Editing a minibinder against a class IV adenylate cyclase

The starting design is a 64-residue, three-helix minibinder against the class IV adenylate cyclase of Paenibacillus hemerocallicola. Every structure and effect described here comes from computational prediction, not measurement.

Target sequence: MDQGGDFAMKVALRREAKYFCNDFPAVRIILAELGAEYVAVKKQTDTVFTRYDSSGRTTSGRIKARTEEDGRCLVYVYDRSSNESTVEFEYYEFRDEQIVSMLQSLLGEPVIVVKEREIWTLHHLIFHLDTVEEIGTLFEVEAIGHADMVDWNACMDRIQPYLTGKIEGSNEDLVRAGRVEYDDGDASRRA

Starting binder: MTDKELEDLFLQFVIKLLEILNPYPGYKEKAKAVVKKVMSNPEFMEDLREALERIKAKLDAMDN

Predicted complex (target, then binder):
């Protein structure tokens, strides 16, 4: 199945949700009350290559090069043949960001997403409090492996009042569109 | 792993990326030229060698 040039780790992502959030201090308090543990804050630059059709939808796979402050660059390869309900990707680690320039010369113009990601965990749940340039402040929850829906629902019942709108697109889609999407009464919000 | 073997392996990786996104006429020739150019940087070549040898060792240990 995965023969030859498959040098990556595969990760199954079962469920995720992403929202605008204007109140990280309140969410941090709730996460601590729920027993979640703070892990780290990371600054990440994602250089994303994908092809869009005329309606702005992705028509092929996605190549994401994530550069972190220590100079480490992680190249994620998402194949269109992957199961849509489970995210599979190949993963490569480089010490030199030169891989990013090479990818750009071959794959064309990327979308750049720069963010600071604050990470918390509780059992199989991962929470991200992200400050994303050109988009805003976002809350993301992921359930990895065999996450219990009871835990997910219990956490989200507490956190939902501080979330201002669900986000259905990727960060790179929002950056490409040129405006931060919001639900606070701006009638010009667009896809 | 020899330099030639490393270059060939990396070229196949780059070709795979192009085929995932959007192959175009001559893409293999362009990939070969770009790979040769970036691998003329010895620091990049050594970083790539270390990364691929780590991954290969993990794969060999798992199922061979």
């Amino acid at each position: 199945m995965d023969q030859g040039g498959d040098f990556a780790m595969k990760v199954a992502l079962r469920r995720e949700a992403k929202y605008f959030c204007n109140d990280f201090p309140a969410v941090r308090i709730i996460l601590a009350e729920l027993g979640a543990e703070y892990v780290a804050v990371k600054k990440q630059t994602d250089t994303v290559f994908t092809r869009y059709d005329s309606s702005g939808r992705t028509t092929s796979g996605r190549i994401k090069a994530r550069t972190e402050e220590d100079g480490r660059c992680l190249v994620y390869v998402y194949d269109r043949s992957s199961n849509e309900s489970t995210v599979e990707f190949e993963y490569y680690e480089f010490r030199d960001e030169q891989i990013v320039s090479m990818l750009q010369s071959l794959l064309g113009e990327p979308v750049i997403v720069v963010k600071e990601r604050e990470i918390w965990t509780l059992h199989h749940l991962i929470f991200h409090l992200d400050t994303v340039e050109e988009i805003g402040t976002l809350f993301e929850v992921e359930a990895i492996g065999h996450a219990d829906m009871v835990d997910w629902n219990a956490c989200m019942d507490r956190i939902q009042p501080y979330l201002t709108g669900k986000i259905e697109g990727s960060n790179e889609d929002l950056v490409r569109a040129g405006r931060v999407e919001y639900d606070d009464g701006d009638a010009s919000r667009r896809a | 792993m020899t330099d030639k073997e490393l270059e060939d392996l990396f070229l196949q990786f780059v070709i795979k990326l192009l085929e995932i996104l959007n192959p175009y006429p001559g893409y293999k020739e362009k990939a070969k030229a770009v790979v040769k150019k970036v691998m003329s940087n010895p620091e990049f070549m050594e970083d790539l060698r270390e990364a691929l040898e780590r991954i290969k060792a993990k794969l060999d240990a798992m199922d061979n």

Binder helix 1 lays Phe13, Leu17, Ile20 and Leu21 across the target's strands and an adjoining loop, meeting Tyr92, Val77, Ile63, Gly61 and Phe49. Helix 2 rests against Met102 and Leu106 on a target helix, while helix 3 runs past target Phe94, Arg95 and Phe7. Each round edits the best binder so far, called the incumbent.

Round 1. The F13D, L18F, I20G variant's predicted affinity for the target decreases, and the starting design stays. In the incumbent, these helix 1 positions touch target Tyr92, Leu106 and Leu107, and Gly61, respectively. The variant cannot be placed reliably, so its contacts are unknown. A buried charge, a crowded ring or a helix loosened by glycine could each be responsible.

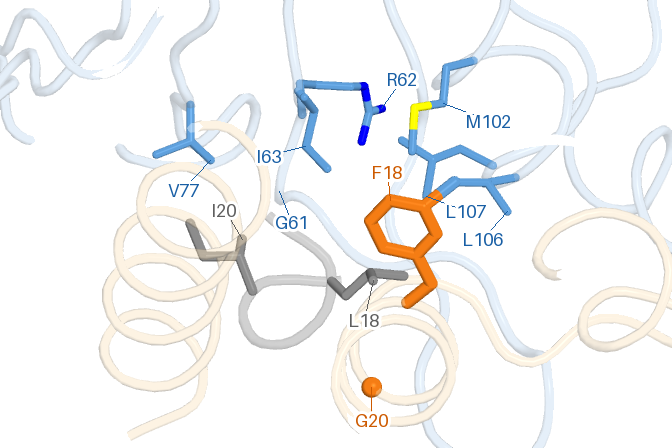
L18F and I20G near target Gly61, Ile63, Leu106 and Leu107, with old side chains gray, new ones orange and target residues blue. These views use one predicted model apiece and draw its polar contacts as dashes; the text follows the consensus of the predictions, so the two can differ.

Round 2. If A51V is engineered into this binder, the target is predicted to find it a tighter partner. On binder helix 3, Ala51 only grazes target Glu93, whereas valine rests against target Phe94, probably filling space beside the ring. Binder Ile20 also gains a backbone-to-backbone hydrogen bond with target Gly61. The edit is kept.

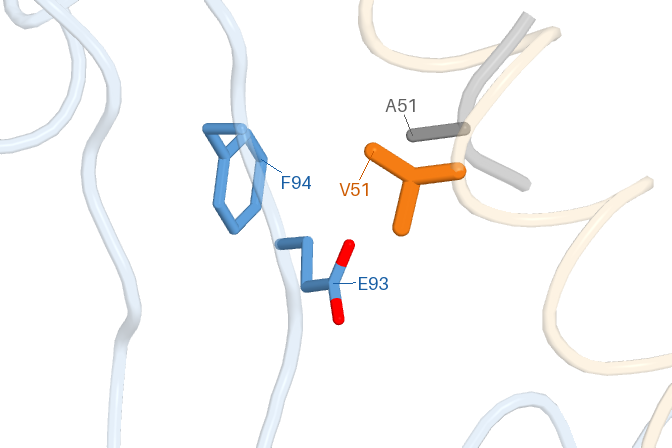
A51V beside target Glu93 and Phe94.

Round 3. Grafting L18I onto the incumbent improves its modelled grip on the target. Leucine at this helix 1 position touches target Leu106 and Leu107, while isoleucine holds only Leu107. The differently branched side chain may fit better, but the contacts do not explain the gain. L18I carries forward.

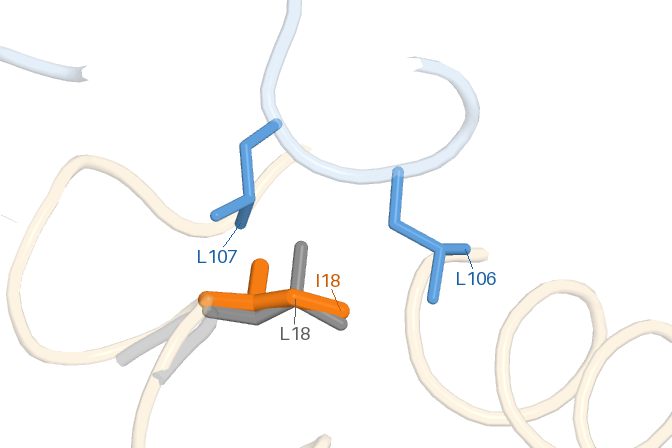
L18I beside target Leu106 and Leu107.

Round 4. For the K16R, Y24Q, K30E variant, we expect weaker binding than the incumbent's. Binder Arg16 preserves the salt bridge to target Glu90. However, binder Tyr24 and Lys30 hydrogen-bond to the backbone of target Leu106 and Ser105, respectively, and neither replacement makes a lasting contact. Losing this hold on the end of the target helix is a plausible cause, though the edits are not separated here. All three are dropped.

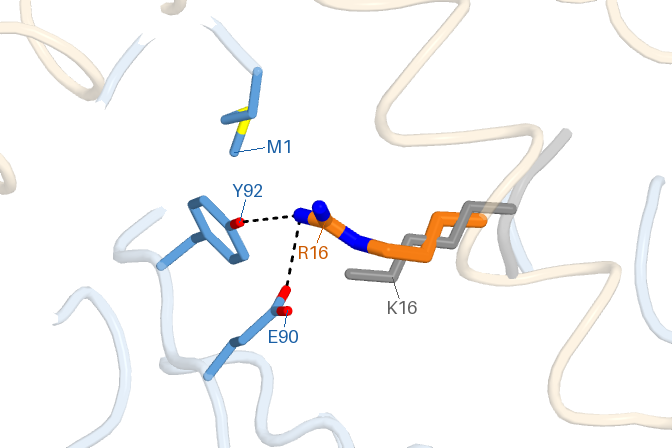
K16R with target Met1, Glu90 and Tyr92.

Round 5. If we introduce N41T, the prediction is steady binding. In the loop before binder helix 3, both asparagine and threonine only brush target Gln98, which suggests that little depends on this contact. A salt bridge from binder Asp47 to target Arg95 disappears without evident cost. The incumbent stays.

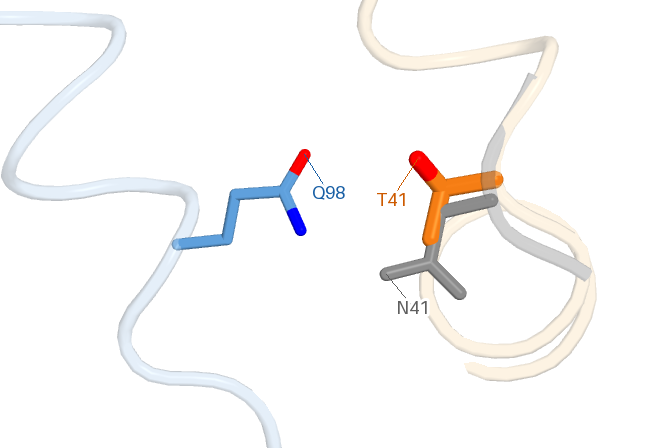
N41T beside target Gln98.

Round 6. On this prediction, I20S makes binding weaker. Near the end of binder helix 1, Ile20 lies against target Gly61 and Asp79, while serine scarcely reaches target Ile63. Binder Leu21 picks up the Gly61 contact, but binder Lys58 loses target Met9. Serine is probably too small to cover this patch, and it is not kept.

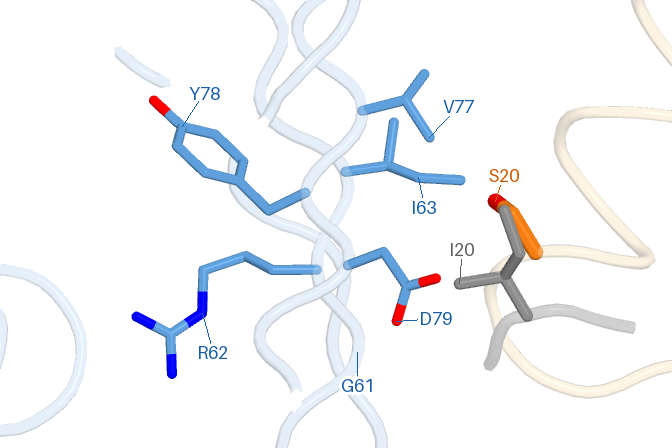
I20S among target Gly61, Ile63, Val77 and Asp79.

Round 7. The Y24L variant's computed affinity decreases, so tyrosine stays in this binder loop. Leucine has no hydroxyl to donate a hydrogen bond to the backbone of target Leu106, and it finds no stable partner. Binder Leu21 and Asn22 gain hydrogen bonds to target Arg51 and Thr59, but these apparently cannot offset that loss and some reduced packing elsewhere.

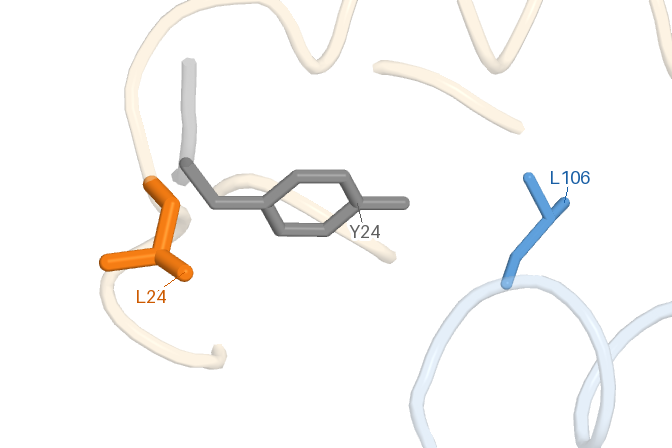
Y24L beside target Leu106.

Round 8. With I20P built in, the target is expected to find the binder a looser partner. Proline gives up isoleucine's contacts with target Gly61 and Asp79 and merely skims target Ser60. It also lacks a backbone amide hydrogen, so it may disturb the end of helix 1. The edit is dropped.

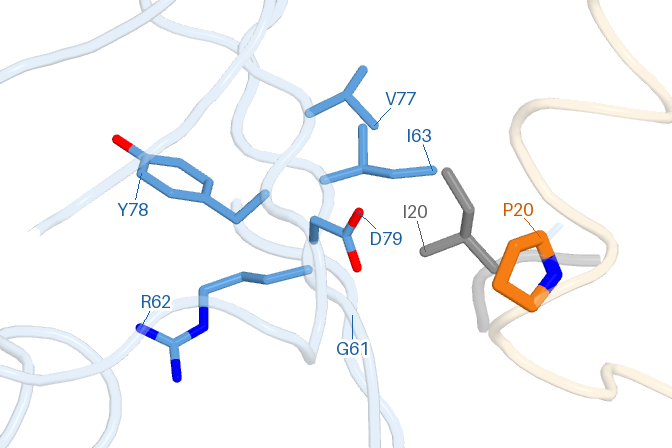
I20P among target Gly61, Ile63, Val77 and Asp79.

Round 9. Grafting L21V and M62I onto the incumbent improves its predicted grip, and both are kept. Binder Val21 retains target Phe49 and Ile63, trades Arg62 and Leu107 for Thr50, and hydrogen-bonds through its backbone to target Ser60. Binder Asn22 gains a hydrogen bond to target Arg51. The shorter side chain may let the helix end settle closer. Binder position 62 makes no lasting contact before or after, so L21V is the likelier contributor, though it is not tested alone.

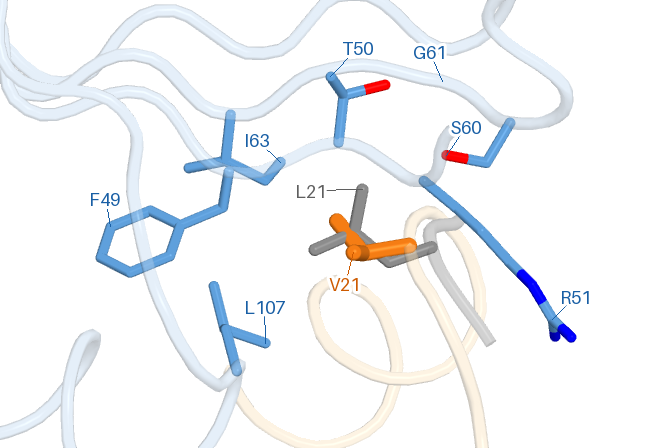
L21V among target Phe49, Thr50, Ser60, Ile63 and Leu107.

Round 10. For the N22Q variant, we expect binding on par with the incumbent's. At this binder loop position, either amide lies against target Arg51 and hydrogen-bonds to it, so the extra length seems to add nothing. Asparagine stays.

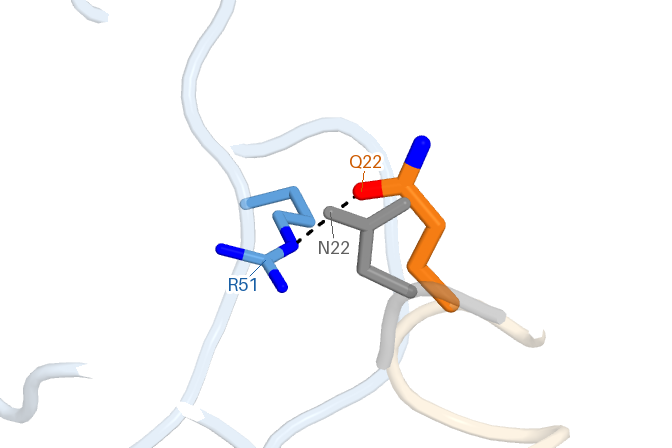
N22Q beside target Arg51.

Round 11. If we introduce I20E, predicted binding is far looser. Glutamate keeps both the packing and the backbone hydrogen bond with target Gly61, but brings a negative charge close to target Asp79. Repulsion between the carboxylates is the likely cause, and the incumbent stands.

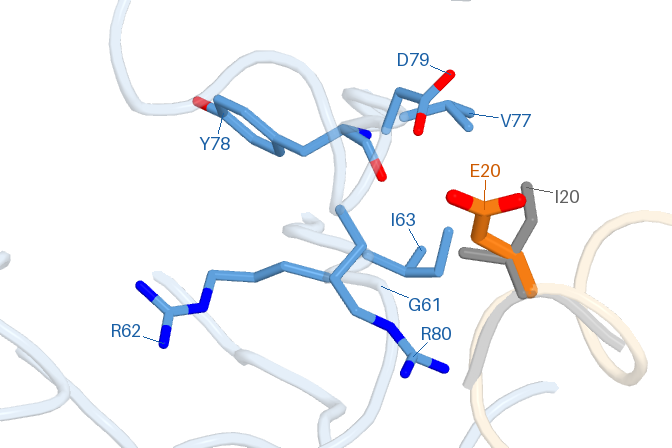
I20E among target Gly61, Val77, Asp79 and Arg80.

Round 12. On this prediction, V34R with V51L makes binding essentially no different. On binder helix 2, Arg34 keeps valine's contacts with target Met102 and Leu106 and adds a hydrogen bond to Ser105. Binder Leu51 holds target Phe94 but exchanges Tyr92 for Phe7, while binder Asp47 loses contacts along target Phe94 to Asp96. Gains and losses may cancel. Neither edit is kept.

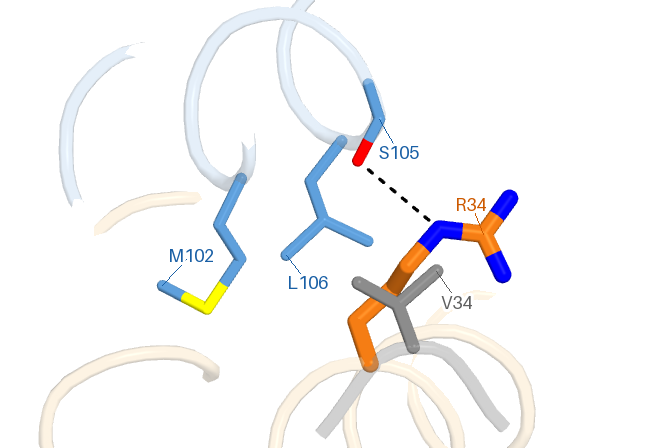
V34R with target Met102, Ser105 and Leu106.

Round 13. The N22Y variant's predicted affinity is maintained. Tyrosine still leans on target Arg51 but lacks asparagine's hydrogen bond. Either that bond matters little, or new packing of binder Val21 and Tyr24 against target Leu107 and Leu106 compensates. The incumbent is unchanged.

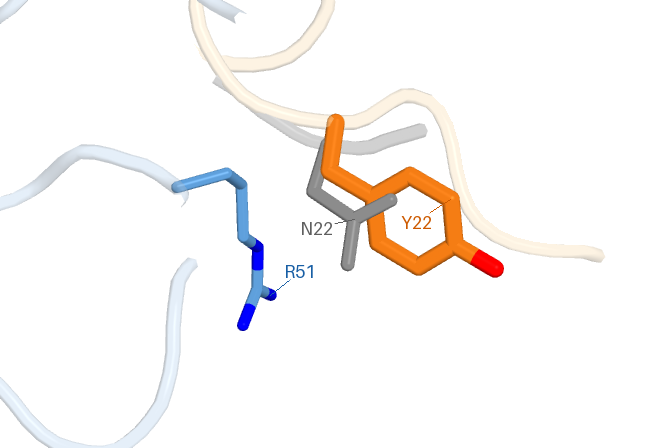
N22Y beside target Arg51.

Round 14. If K16W, I20Q and L48V are engineered in, the target is predicted to find the binder a tighter partner. Binder Lys16 has no persistent contact by now, whereas tryptophan reaches target Val77. Binder Gln20 shifts its packing from target Gly61 and Asp79 to Val77, keeping the Gly61 backbone bond and carrying no charge. Binder position 48 only grazes target Phe94 either way. Elsewhere, binder Glu46 gains a salt bridge to target Arg95 and binder Phe44 reaches target Met102, while binder Leu17 leaves Val77. Better coverage of the target strand may explain the gain, but no single edit can be credited. All three carry forward.

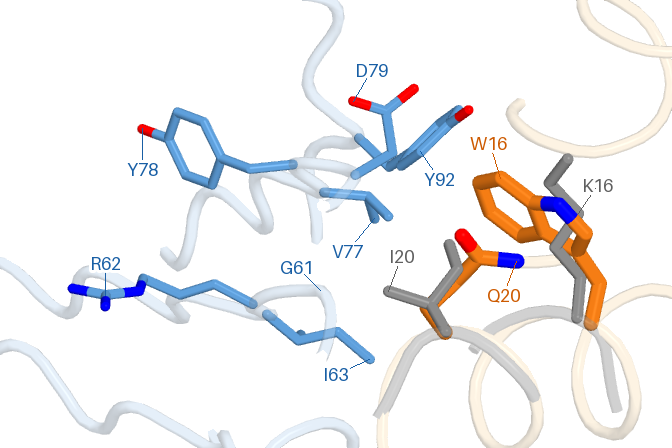
I20Q and K16W among target Gly61, Val77, Asp79 and Tyr92.

Round 15. Grafting V51L alone onto the incumbent loosens its modelled grip. Leucine touches target Tyr92 and Phe94 just as valine does, but binder Phe44 loses target Met102 and binder Asp47 loses target Phe94. Asp47 also loses that contact in round 12, suggesting that the larger side chain nudges helix 3 out of place. Valine stays.

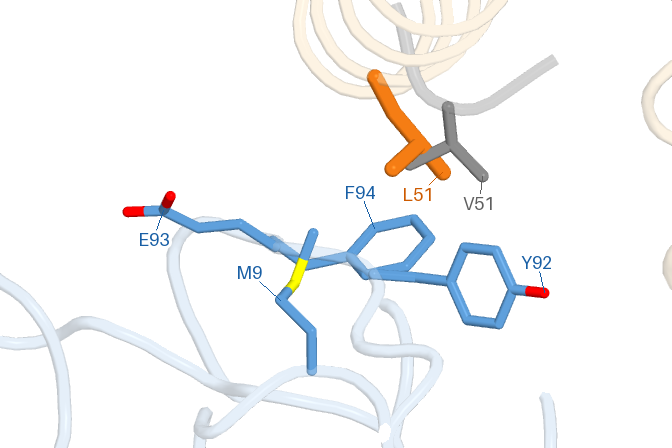
V51L with target Met9, Tyr92, Glu93 and Phe94.

Round 16. For the L17D, N22R variant, we expect far weaker binding than the incumbent's. Binder Leu17 sits on target Ile63, and binder Asn22 on target Arg51. No dependable placement emerges for the variant. Aspartate would put a charge on a hydrophobic patch, and arginine would face another positive charge, so either could contribute. Both are dropped.

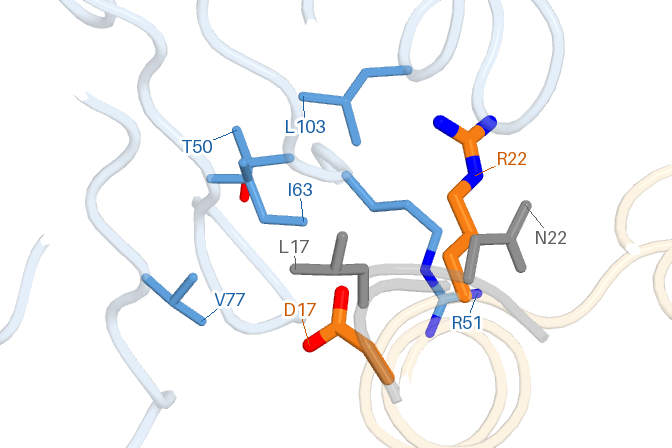
L17D and N22R laid onto the incumbent's pose, near target Arg51, Ile63, Val77 and Leu103.

Round 17. If we introduce V14L and N22G, the prediction is looser binding. On binder helix 1, Leu14 adds target Leu106 to the existing Met102 contact, while binder Gly22 nearly loses target Arg51. Other contacts appear, but binder Val21 leaves target Phe49 and binder Glu46 loses its salt bridge to target Arg95. Extra bulk or a more flexible loop could be the cause. Neither edit is kept.

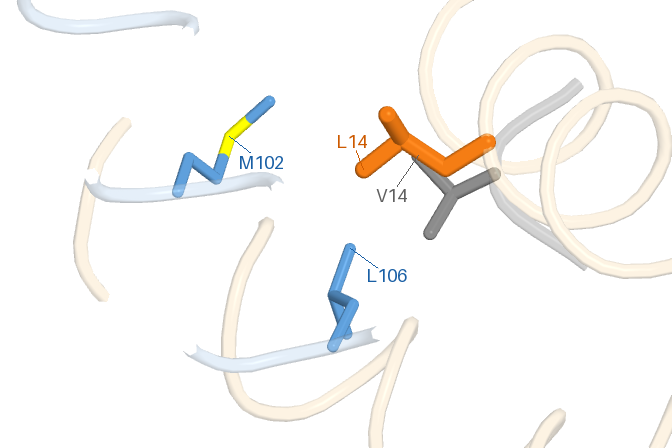
V14L beside target Met102 and Leu106.

The best design overall is the incumbent from round 14, predicted to bind far better than the start and with a confidently modelled interface. It carries K16W, L18I, I20Q, L21V, L48V, A51V and M62I.

Final binder: MTDKELEDLFLQFVIWLIEQVNPYPGYKEKAKAVVKKVMSNPEFMEDVREVLERIKAKLDAIDN

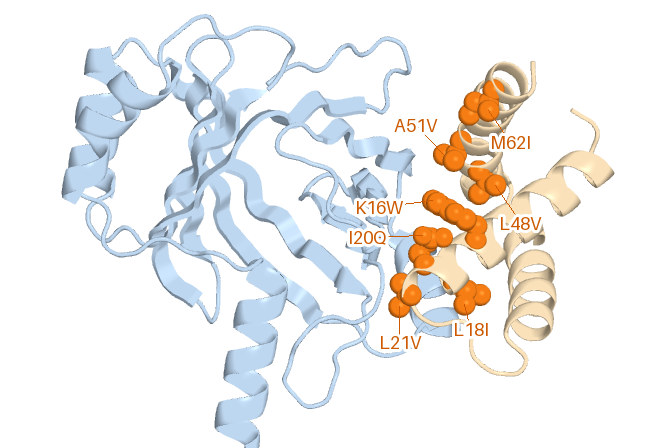
The final complex, with the target pale blue, the binder pale orange and side chains that differ from the start as orange spheres.

Against this target, the predictions favor a closely fitted, mostly hydrophobic face. Binder Phe13, Trp16, Leu17 and Val21 cover the target's strands, while binder Phe10, Val14, Ile18, Val34, Val38 and Phe44 surround its helix. Compact, beta-branched side chains feature in the gains at binder positions 18, 21 and 51, and at 51 valine fares better than alanine or leucine.

Around that face, the favored design hydrogen-bonds to the target's backbone through binder Gln20, Tyr24 and Lys30, and sets acidic Glu46 and Asp47 beside target Arg95. Binder position 20 does best with a sizeable uncharged side chain, while 22 tolerates glutamine or tyrosine and 41 tolerates threonine. The predictions argue against serine or proline at 20, against losing the tyrosine at 24, and especially against a negative charge beside target Asp79. Aspartate on the hydrophobic face also looks unfavorable, though it is tried only alongside other edits.